# Refining a minibinder against a RES domain-containing protein

The target was a RES domain-containing protein from Betaproteobacteria: MTVALWRIATDTPQWSADDLTGKGAASRGSRWNHPGEALTFAATSVSLAAWETRAHIGQIAGKLPWNRFLVRIDVPDAVWAARRVLQRPVSVGWDAIPEGMVSRALGSAWLGSAASALLVVPSVIIDEEDNVLINPAHADAVALTATKVRRFVYDHRV

The starting design was a 74-residue minibinder: SKKKKLKKAKKEFDKLFPKLEDYYSDFGDTGEALLEMEKKDARRMKKAAEIFADAGDEKYEQMLEDFDWWEEQQ

Predicted structure:
């Protein structure tokens, strides 16, 4: 039995939507990592993935983007059982907008420790729900499989 | 020739793609990254992608959807 994690991502000629190498987040850094640190960000549900990607788009004129794929990441039970969990309440400042050094320090320390392939973190957008960070350099990351399930099309009302 | 045109387009696209990658966020959204990219670079990438799409390359055809969306935001 496996646990499923979710991403909504795009295809490019250079890499597929199901890429788990964390290259994008490594370039600029993100809430949970400094520039130069590879990290893949996944949601614990399809609806949360949709909210996370919609929030990054921001205000738009016209139609929402449509070159998107829903990606399922299958996590073997042993890898899931070994996950680390960032317990609530998290250190003050982790949810800053724009992102600050508190969350980046937490993510960077986890990456450097190689403690687990997965770190469960709160969603800034939906506080009651979690996202999962994936360390692509961790030995257990090779056991994760990613599948493009279908195109993802945003409802035009959102 | 068609082969020469494609080779030039590939060189141009591959040169600019790392600049686009610099703007990807946690979830790797191409449309979002294009909004951050300089307009002139995004238009150069689009032109290169059109050459491949005209030649039937499905990955570039898909990426033109992102470029078309980006143009609508300008």
């Amino acid at each position: 039995m496996t646990v499923a994690l979710w991403r909504i991502a795009t295809d490019t000629p250079q890499w597929s939507a199901d890429d788990l190498t964390g290259k994008g987040a490594a370039s600029r850094g993100s809430r949970w990592n400094h520039p130069g640190e590879a990290l893949t960000f996944a949601a614990t549900s399809v609806s949360l993935a949709a909210w996370e990607t919609r929030a990054h788009i921001g205000q738009i004129a016209g139609k929402l983007p449509w070159n998107r794929f829903l990606v399922r990441i299958d996590v073997p039970d042993a890898v899931w059982a070994a996950r680390r969990v960032l317990q609530r309440p998290v250190s003050v400042g982790w949810d800053a907008i724009p992102e600050g050094m508190v969350s980046r320090a937490l993510g960077s320390a986890w990456l450097g420790s190689a403690a687990s392939a997965l770190l469960v973190v709160p969603s800034v957008i939906i506080d009651e729900e979690d996202n999962v960070l994936i360390n692509p350099a961790h030995a257990d990351a090779v056991a994760l499989t990613a599948t493009k399930v279908r195109r993802f099309v945003y409802d035009h009302r959102v | 020739s068609k082969k020469k045109k494609l080779k030039k387009a590939k060189k141009e696209f591959d040169k600019l793609f790392p600049k686009l990658e610099d703007y990807y966020s946690d979830f790797g959204d191409t449309g979002e990254a294009l909004l951050e990219m300089e307009k002139k670079d995004a238009r150069r990438m689009k032109k290169a992608a059109e050459i491949f799409a005209d030649a039937g390359d499905e990955k570039y055809e898909q990426m033109l959807e992102d470029f078309d969306w980006w143009e609508e935001q300008q």

The target site included a loop running from Thr10 to Trp15, a central region around Arg7, Phe41 and His56, and a stretch from Lys63 to Phe69, with Arg151 nearby. The binder met it with helices 1, 2 and 4 and the loop after helix 1. All structures and outcomes here were predicted computationally, and none was checked by experiment. Each round edited the best design so far, called the baseline.

## Round 1: Lys59Arg, Glu65Ser and Asp66His

In binder helix 4, Lys59 lay against target Pro13, Glu65 touched target Trp66 and paired with Arg151, and Asp66 hydrogen-bonded to target Asn67. When the three edits were modeled, the complex was greatly destabilized. The variant could not be placed reliably, and no single edit could be blamed.

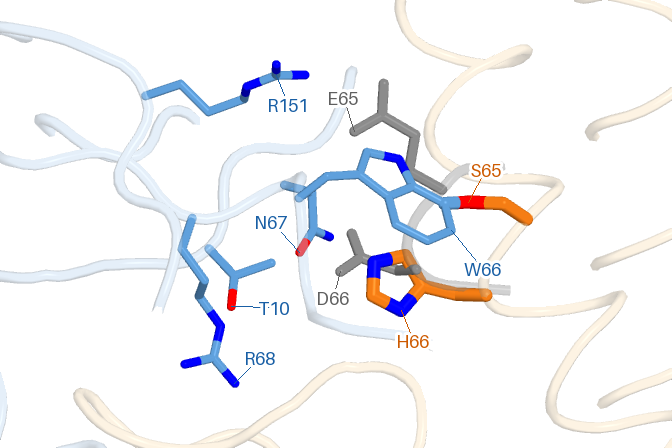
Asp66His and Glu65Ser near target Trp66, Asn67 and Arg151, with old side chains gray, new ones orange and target residues blue. In every panel, a dashed line is a polar contact in that particular model; a bond that most other predictions lack is treated as absent in the text.

## Round 2: Tyr60Glu

Tyr60, also in binder helix 4, rested against target Pro13. The Tyr60Glu variant was predicted to bind far less avidly than the baseline. No dependable binding geometry emerged. Aromatic rings stack well on proline, and a charged carboxylate was probably a poor substitute.

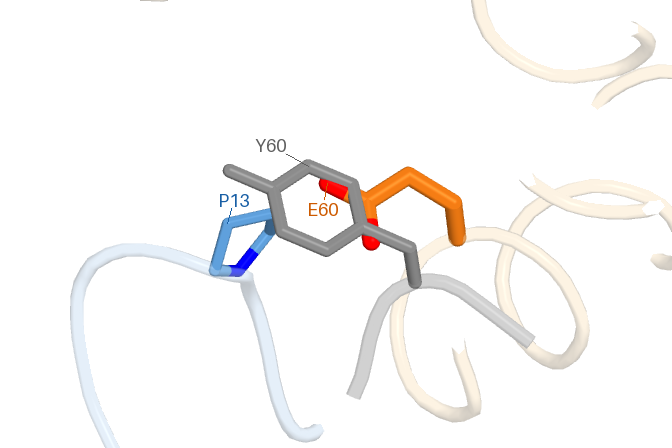
Tyr60Glu beside target Pro13.

## Round 3: Tyr24Glu

In the binder loop, Tyr24 leaned on target Trp15. Predicted affinity for Tyr24Glu showed a steep decline from the baseline. The variant's position was uncertain, but a plausible cause was that the broad indole ring of Trp15 needed a nonpolar partner.

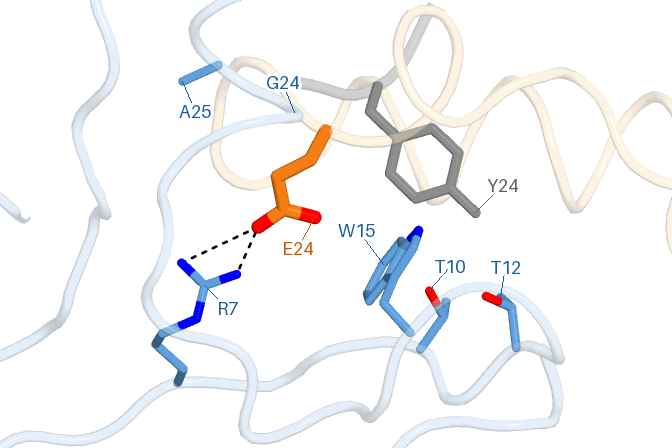
Tyr24Glu with target Thr10, Thr12 and Trp15.

## Round 4: Asp26Gly, Lys59Ile and Asp66Thr

Binder Asp26 made a backbone hydrogen bond to target Arg7 and touched Ser30 and Phe41. Binder Lys59 and Asp66 met target Pro13 and Asn67, respectively. Assessed for binding, the variant was computed to be much weaker than the baseline. Without a trustworthy complex, the loss could not be traced to particular contacts.

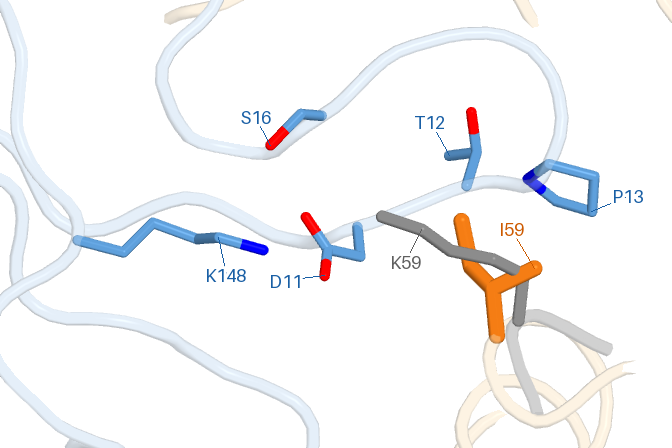
Lys59Ile, with the variant laid onto the baseline pose, near target Pro13 and Lys148.

## Round 5: Gly28Tyr

Gly28 in the binder loop only grazed target Thr10. If tested, Gly28Tyr would be expected to come out about level with the baseline. The tyrosine reached target Trp15 and Gly24 and formed hydrogen bonds with Thr10, Asp19 and Lys23. The cost of stripping water from polar groups or restricting the loop may have offset these contacts. The starting design remained the baseline.

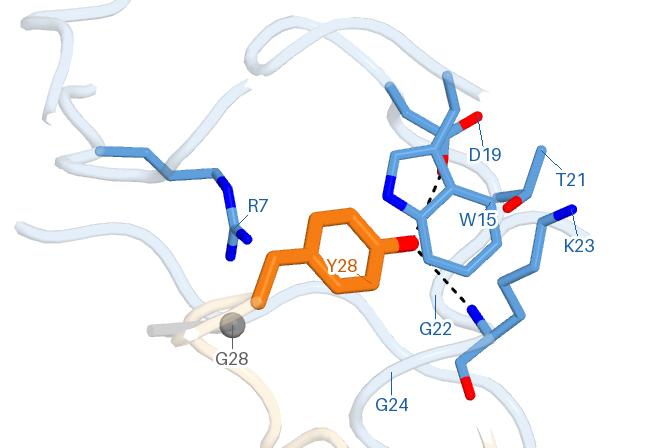
Gly28Tyr among target Trp15, Asp19, Lys23 and Gly24.

## Round 6: Phe17Ser, Ser25Glu and Phe27Ile

Phe17 in binder helix 1 covered target Thr12, Gln14 and Trp15. In the binder loop, Ser25 hydrogen-bonded to target His56, and Phe27 lay against target Phe41, Glu52 and Thr53. The prediction was that these edits greatly weakened binding. No reliable arrangement was found. Lost aromatic packing may have contributed, although no edit was tried alone.

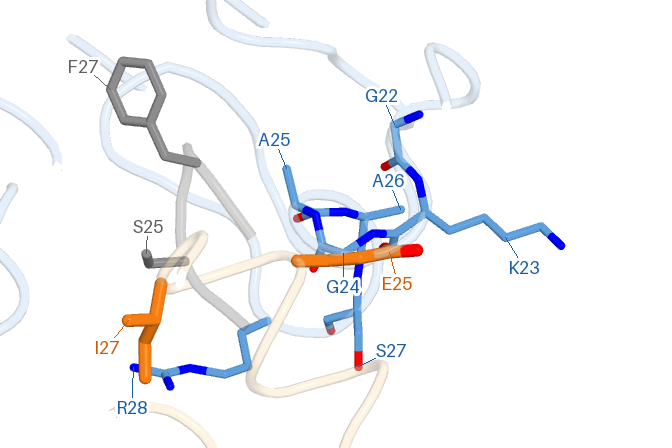
Phe27Ile and Ser25Glu, with the variant laid onto the baseline pose, near target Gly24, Ser27 and Arg28.

## Round 7: Gly31Tyr, Tyr60Ile and Gln62Tyr

Gly31 in binder helix 2 had no lasting target contact. Binder Tyr60 touched target Pro13, while binder Gln62 met target Asn67 and Phe69. When the edits were modeled, the complex was destabilized. Its geometry was too uncertain to reveal why, and the edits were dropped.

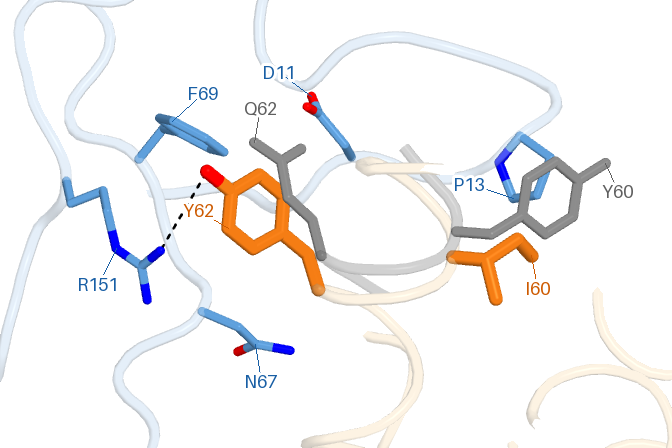
Gln62Tyr and Tyr60Ile with target Pro13, Asn67 and Phe69.

## Round 8: Asp22Lys, Tyr24Leu and Met63Phe

Asp22 in binder helix 1 brushed target Ser27 and Arg28. Binder Tyr24 and Met63 rested on target Trp15 and Pro13, respectively. The variant was predicted to bind more avidly than the baseline, and it became the new baseline.

Binder Lys22 made a backbone hydrogen bond to target Ser27, while Leu24 and Phe63 kept their predecessors' partners. Elsewhere, binder Glu36 gained a salt bridge to target Arg28. Credit could not be divided among the edits, but position 24 evidently did not require an aromatic ring.

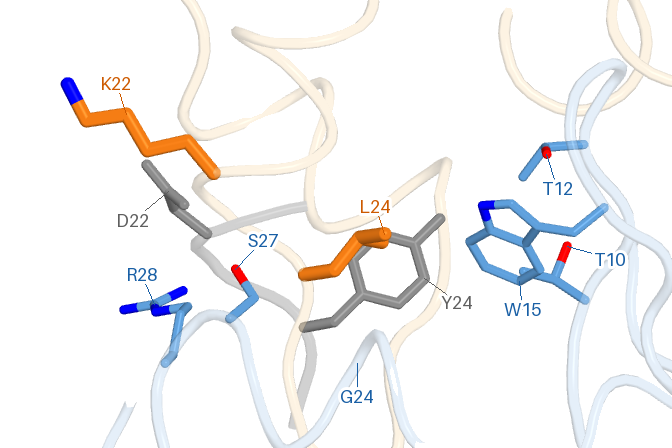
Tyr24Leu and Asp22Lys with target Trp15, Ser27 and Arg28.

## Round 9: Ser25Asp, Glu32Leu and Glu65Phe

Binder Ser25 and Glu32 both hydrogen-bonded to target His56. Glu32, in helix 2, also formed a salt bridge with target Arg68, as binder Glu65 did with target Arg151. Predicted affinity showed an improvement over the baseline, and all three edits were carried forward.

Asp25 kept the His56 bond and reached target Arg28, a suitable neighbor for an acid. Leu32 settled on the nonpolar target residues Ile57 and Pro65, and Phe65 lay against target Asn67. Together, these contacts apparently outweighed the lost salt bridges.

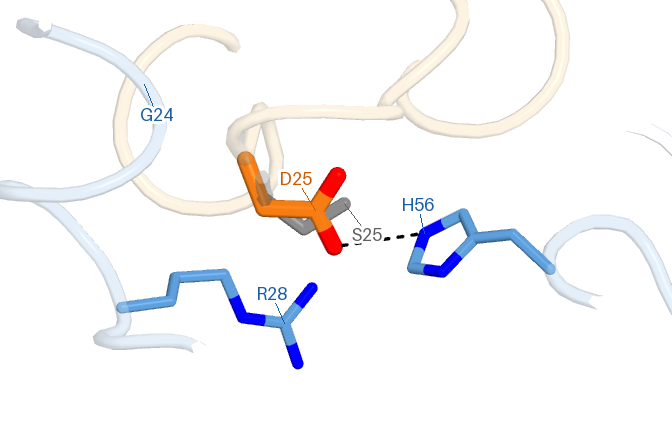
Ser25Asp with target Gly24, Arg28 and His56.

## Round 10: Phe63Gly

Phe63 in binder helix 4 covered target Pro13. In the computed assessment, Phe63Gly bound less strongly than the baseline. Glycine lost that contact and only skimmed target Trp66 and Asn67, while binder Phe17 shifted from target Thr12 and Trp15 toward Pro13. Removing the ring probably left a gap, and glycine may also have loosened the helix.

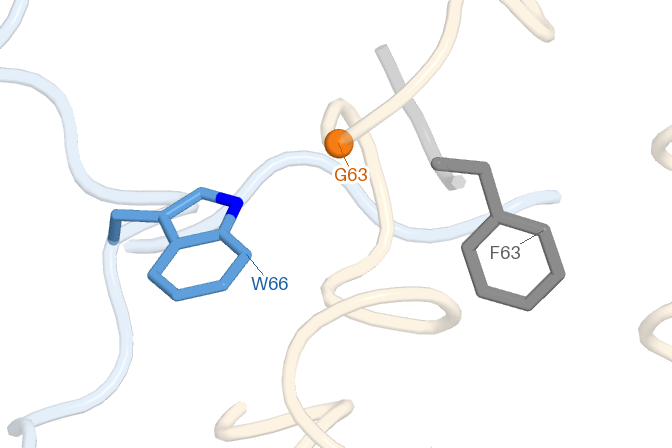
Phe63Gly near target Trp66, with the old binder laid onto the new pose.

## Round 11: Glu21Gln, Asp29Glu and Gln73Lys

Glu21 in binder helix 1 touched target Trp15. Binder Asp29, in the loop, lay against target Pro65 and paired with Arg68, while binder Gln73 scarcely reached target residues 61 to 63. If tested, this variant would be expected to fall behind the baseline.

Gln21 stayed on Trp15, Glu29 kept the salt bridge but now leaned on target His56, and Lys73 had no persistent partner. Binder Thr30 lost its hydrogen bonds to target Thr10's side chain and Asp11. The longer acid may have displaced the loop, though its effect was not isolated.

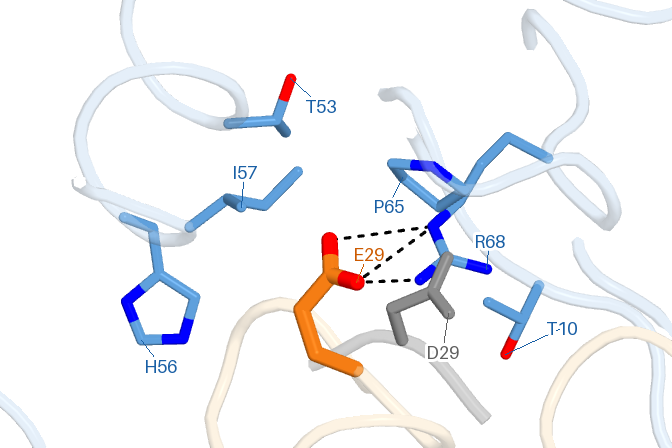
Asp29Glu with target His56, Pro65 and Arg68.

## Round 12: Leu24Lys, Gly28Asn and Asp66Ser

Binder Leu24 sat on target Trp15, binder Gly28 lightly touched target Thr10 and Arg68, and binder Asp66 hydrogen-bonded to target Asn67. The expectation from modeling was that these edits severely weakened binding. The variant had no well-defined placement. A charge beside Trp15 was a suspect, as in round 3, but the other edits could have contributed.

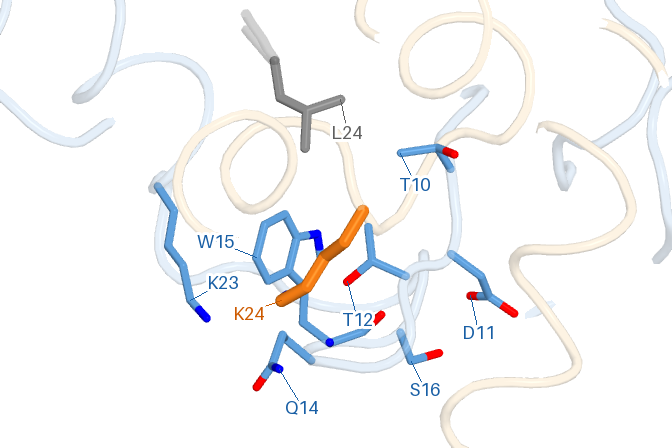
Leu24Lys, with the variant laid onto the baseline pose, near target Thr12 and Trp15.

## Round 13: Asp26Gly, Thr30Val and Leu32Glu

Binder Asp26 now formed a salt bridge with target Arg7. In binder helix 2, Thr30 hydrogen-bonded to target Thr10 and Asp11, and Leu32 covered target Ile57 and Pro65. When the edits were modeled, the complex was destabilized.

Gly26 held Arg7 only through its backbone, Val30 made little contact, and Glu32 exchanged nonpolar packing for a hydrogen bond to target His56. Any of these losses might have mattered.

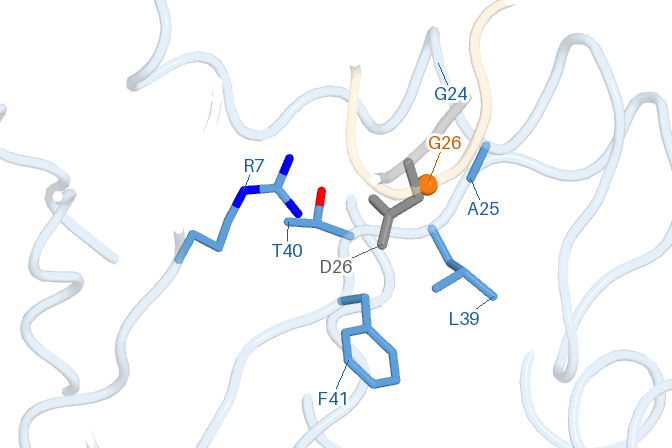
Asp26Gly with target Arg7, Ala25 and Phe41.

## Round 14: Thr30Val

This edit alone removed the hydroxyl of binder Thr30, the residue that hydrogen-bonded to target Thr10 and Asp11. The Thr30Val variant was predicted to bind more avidly than the baseline and was carried forward.

Valine only brushed target residues 10 to 12, while binder Phe65 gained contact with target Arg151. The local contacts did not explain the gain; perhaps the hydrogen bonds had not repaid the cost of dehydrating the hydroxyl. The result suggested that the loss in round 13 arose from Asp26Gly, Leu32Glu or both.

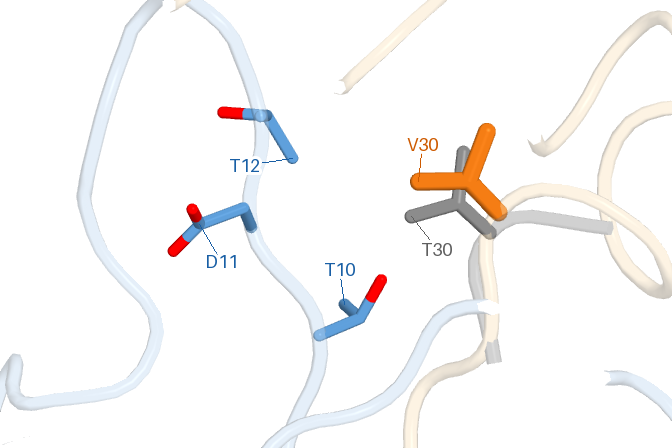
Thr30Val beside target Thr10, Asp11 and Thr12.

## Round 15: Asp29Pro

Binder Asp29 nestled against target Pro65 and Arg68, forming a salt bridge with the latter. Predicted affinity for Asp29Pro fell far below the baseline. Proline touched both residues and target Ile57, but could not pair with the arginine's charge. That loss, perhaps compounded by a constrained backbone, was the likely cause.

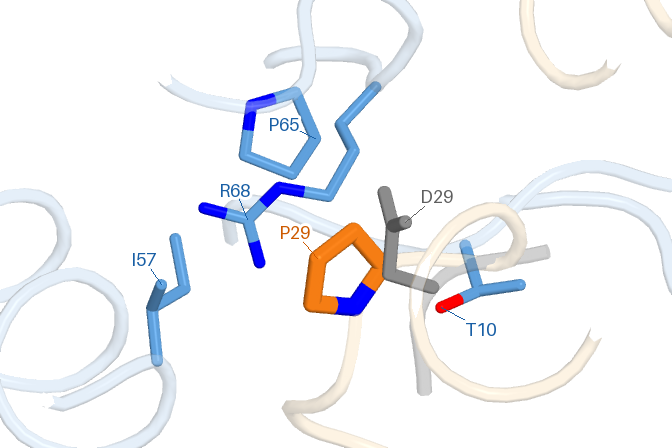
Asp29Pro with target Ile57, Pro65 and Arg68.

## Round 16: Phe13Ile, Phe17Leu and Asp29Gln

In binder helix 1, Phe13 touched target Pro13, and Phe17 covered target Thr12, Gln14 and Trp15. Binder Asp29 paired with target Arg68. Assessed for binding, the variant was computed to be weaker than the baseline.

Ile13 lost steady contact, Leu17 lay on target Pro13 and Gln14, and neutral Gln29 made only glancing contacts. Smaller side chains and the missing charge were both plausible causes.

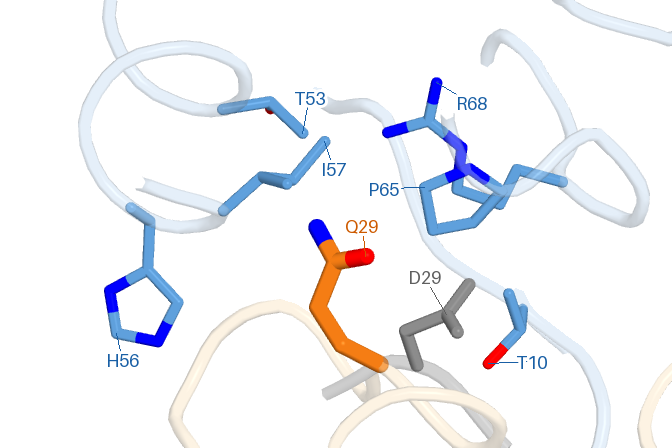
Asp29Gln with target His56, Ile57 and Arg68.

## Round 17: Phe27Leu

Phe27 in the binder loop pressed against target Phe41, Glu52, Thr53 and His56. If tested, Phe27Leu would be expected to come out ahead of the baseline, and it was kept.

Leucine retained Phe41 and His56 and added a backbone hydrogen bond to target Arg68, while binder Asp26 gained a hydrogen bond to the backbone of Phe41. The smaller side chain may have let the loop seat more closely.

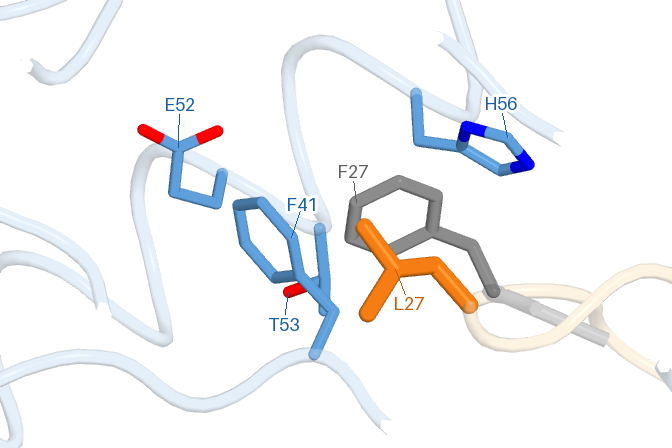
Phe27Leu with target Phe41, Glu52, Thr53 and His56.

## The final design

The best design carried Asp22Lys, Tyr24Leu, Ser25Asp, Phe27Leu, Thr30Val, Glu32Leu, Met63Phe and Glu65Phe. It had a confidently modeled interface and was predicted to bind far better than the start.

Its sequence was: SKKKKLKKAKKEFDKLFPKLEKYLDDLGDVGLALLEMEKKDARRMKKAAEIFADAGDEKYEQFLFDFDWWEEQQ

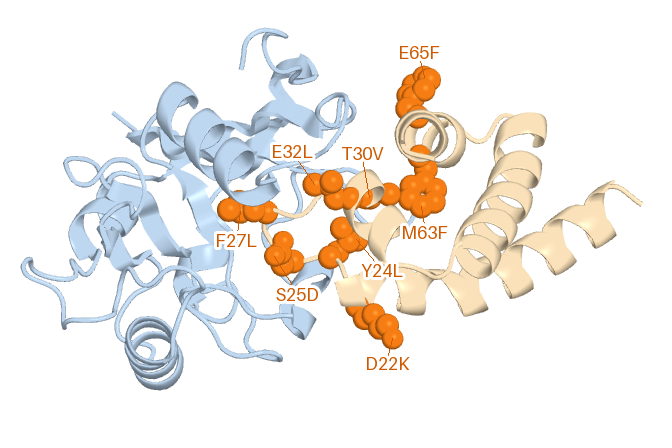
The final complex, with the target pale blue, the binder pale orange and side chains that differ from the start as orange spheres.

## What this target wants from a binder

The predictions favored nonpolar cover for the target's Pro13 and Trp15 loop, supplied by aromatic residues at binder positions 13, 17, 60 and 63 and leucine at 24. Single edits argued against glutamate at 24 or 60 and glycine at 63.

In the binder loop, they favored aspartates at 25, 26 and 29, facing target Arg28, Arg7 and Arg68, respectively. The evidence was clearest at 29, where every variant replacing aspartate fared worse. Around these acids, they favored aliphatic side chains: leucine at 27 against target Phe41 and His56, valine at 30 beside target Thr10 and, on evidence from combined edits, leucine at 32 against target Ile57 and Pro65.

Binder Gln62, Phe65, Asp66 and Trp69 held the target's Lys63 to Phe69 stretch. The predictions favored keeping Asp66, although it was never edited alone. Overall, they warned against putting charge on nonpolar patches, removing the acid facing target Arg68 from binder position 29, and assuming that extra contacts meant a better design.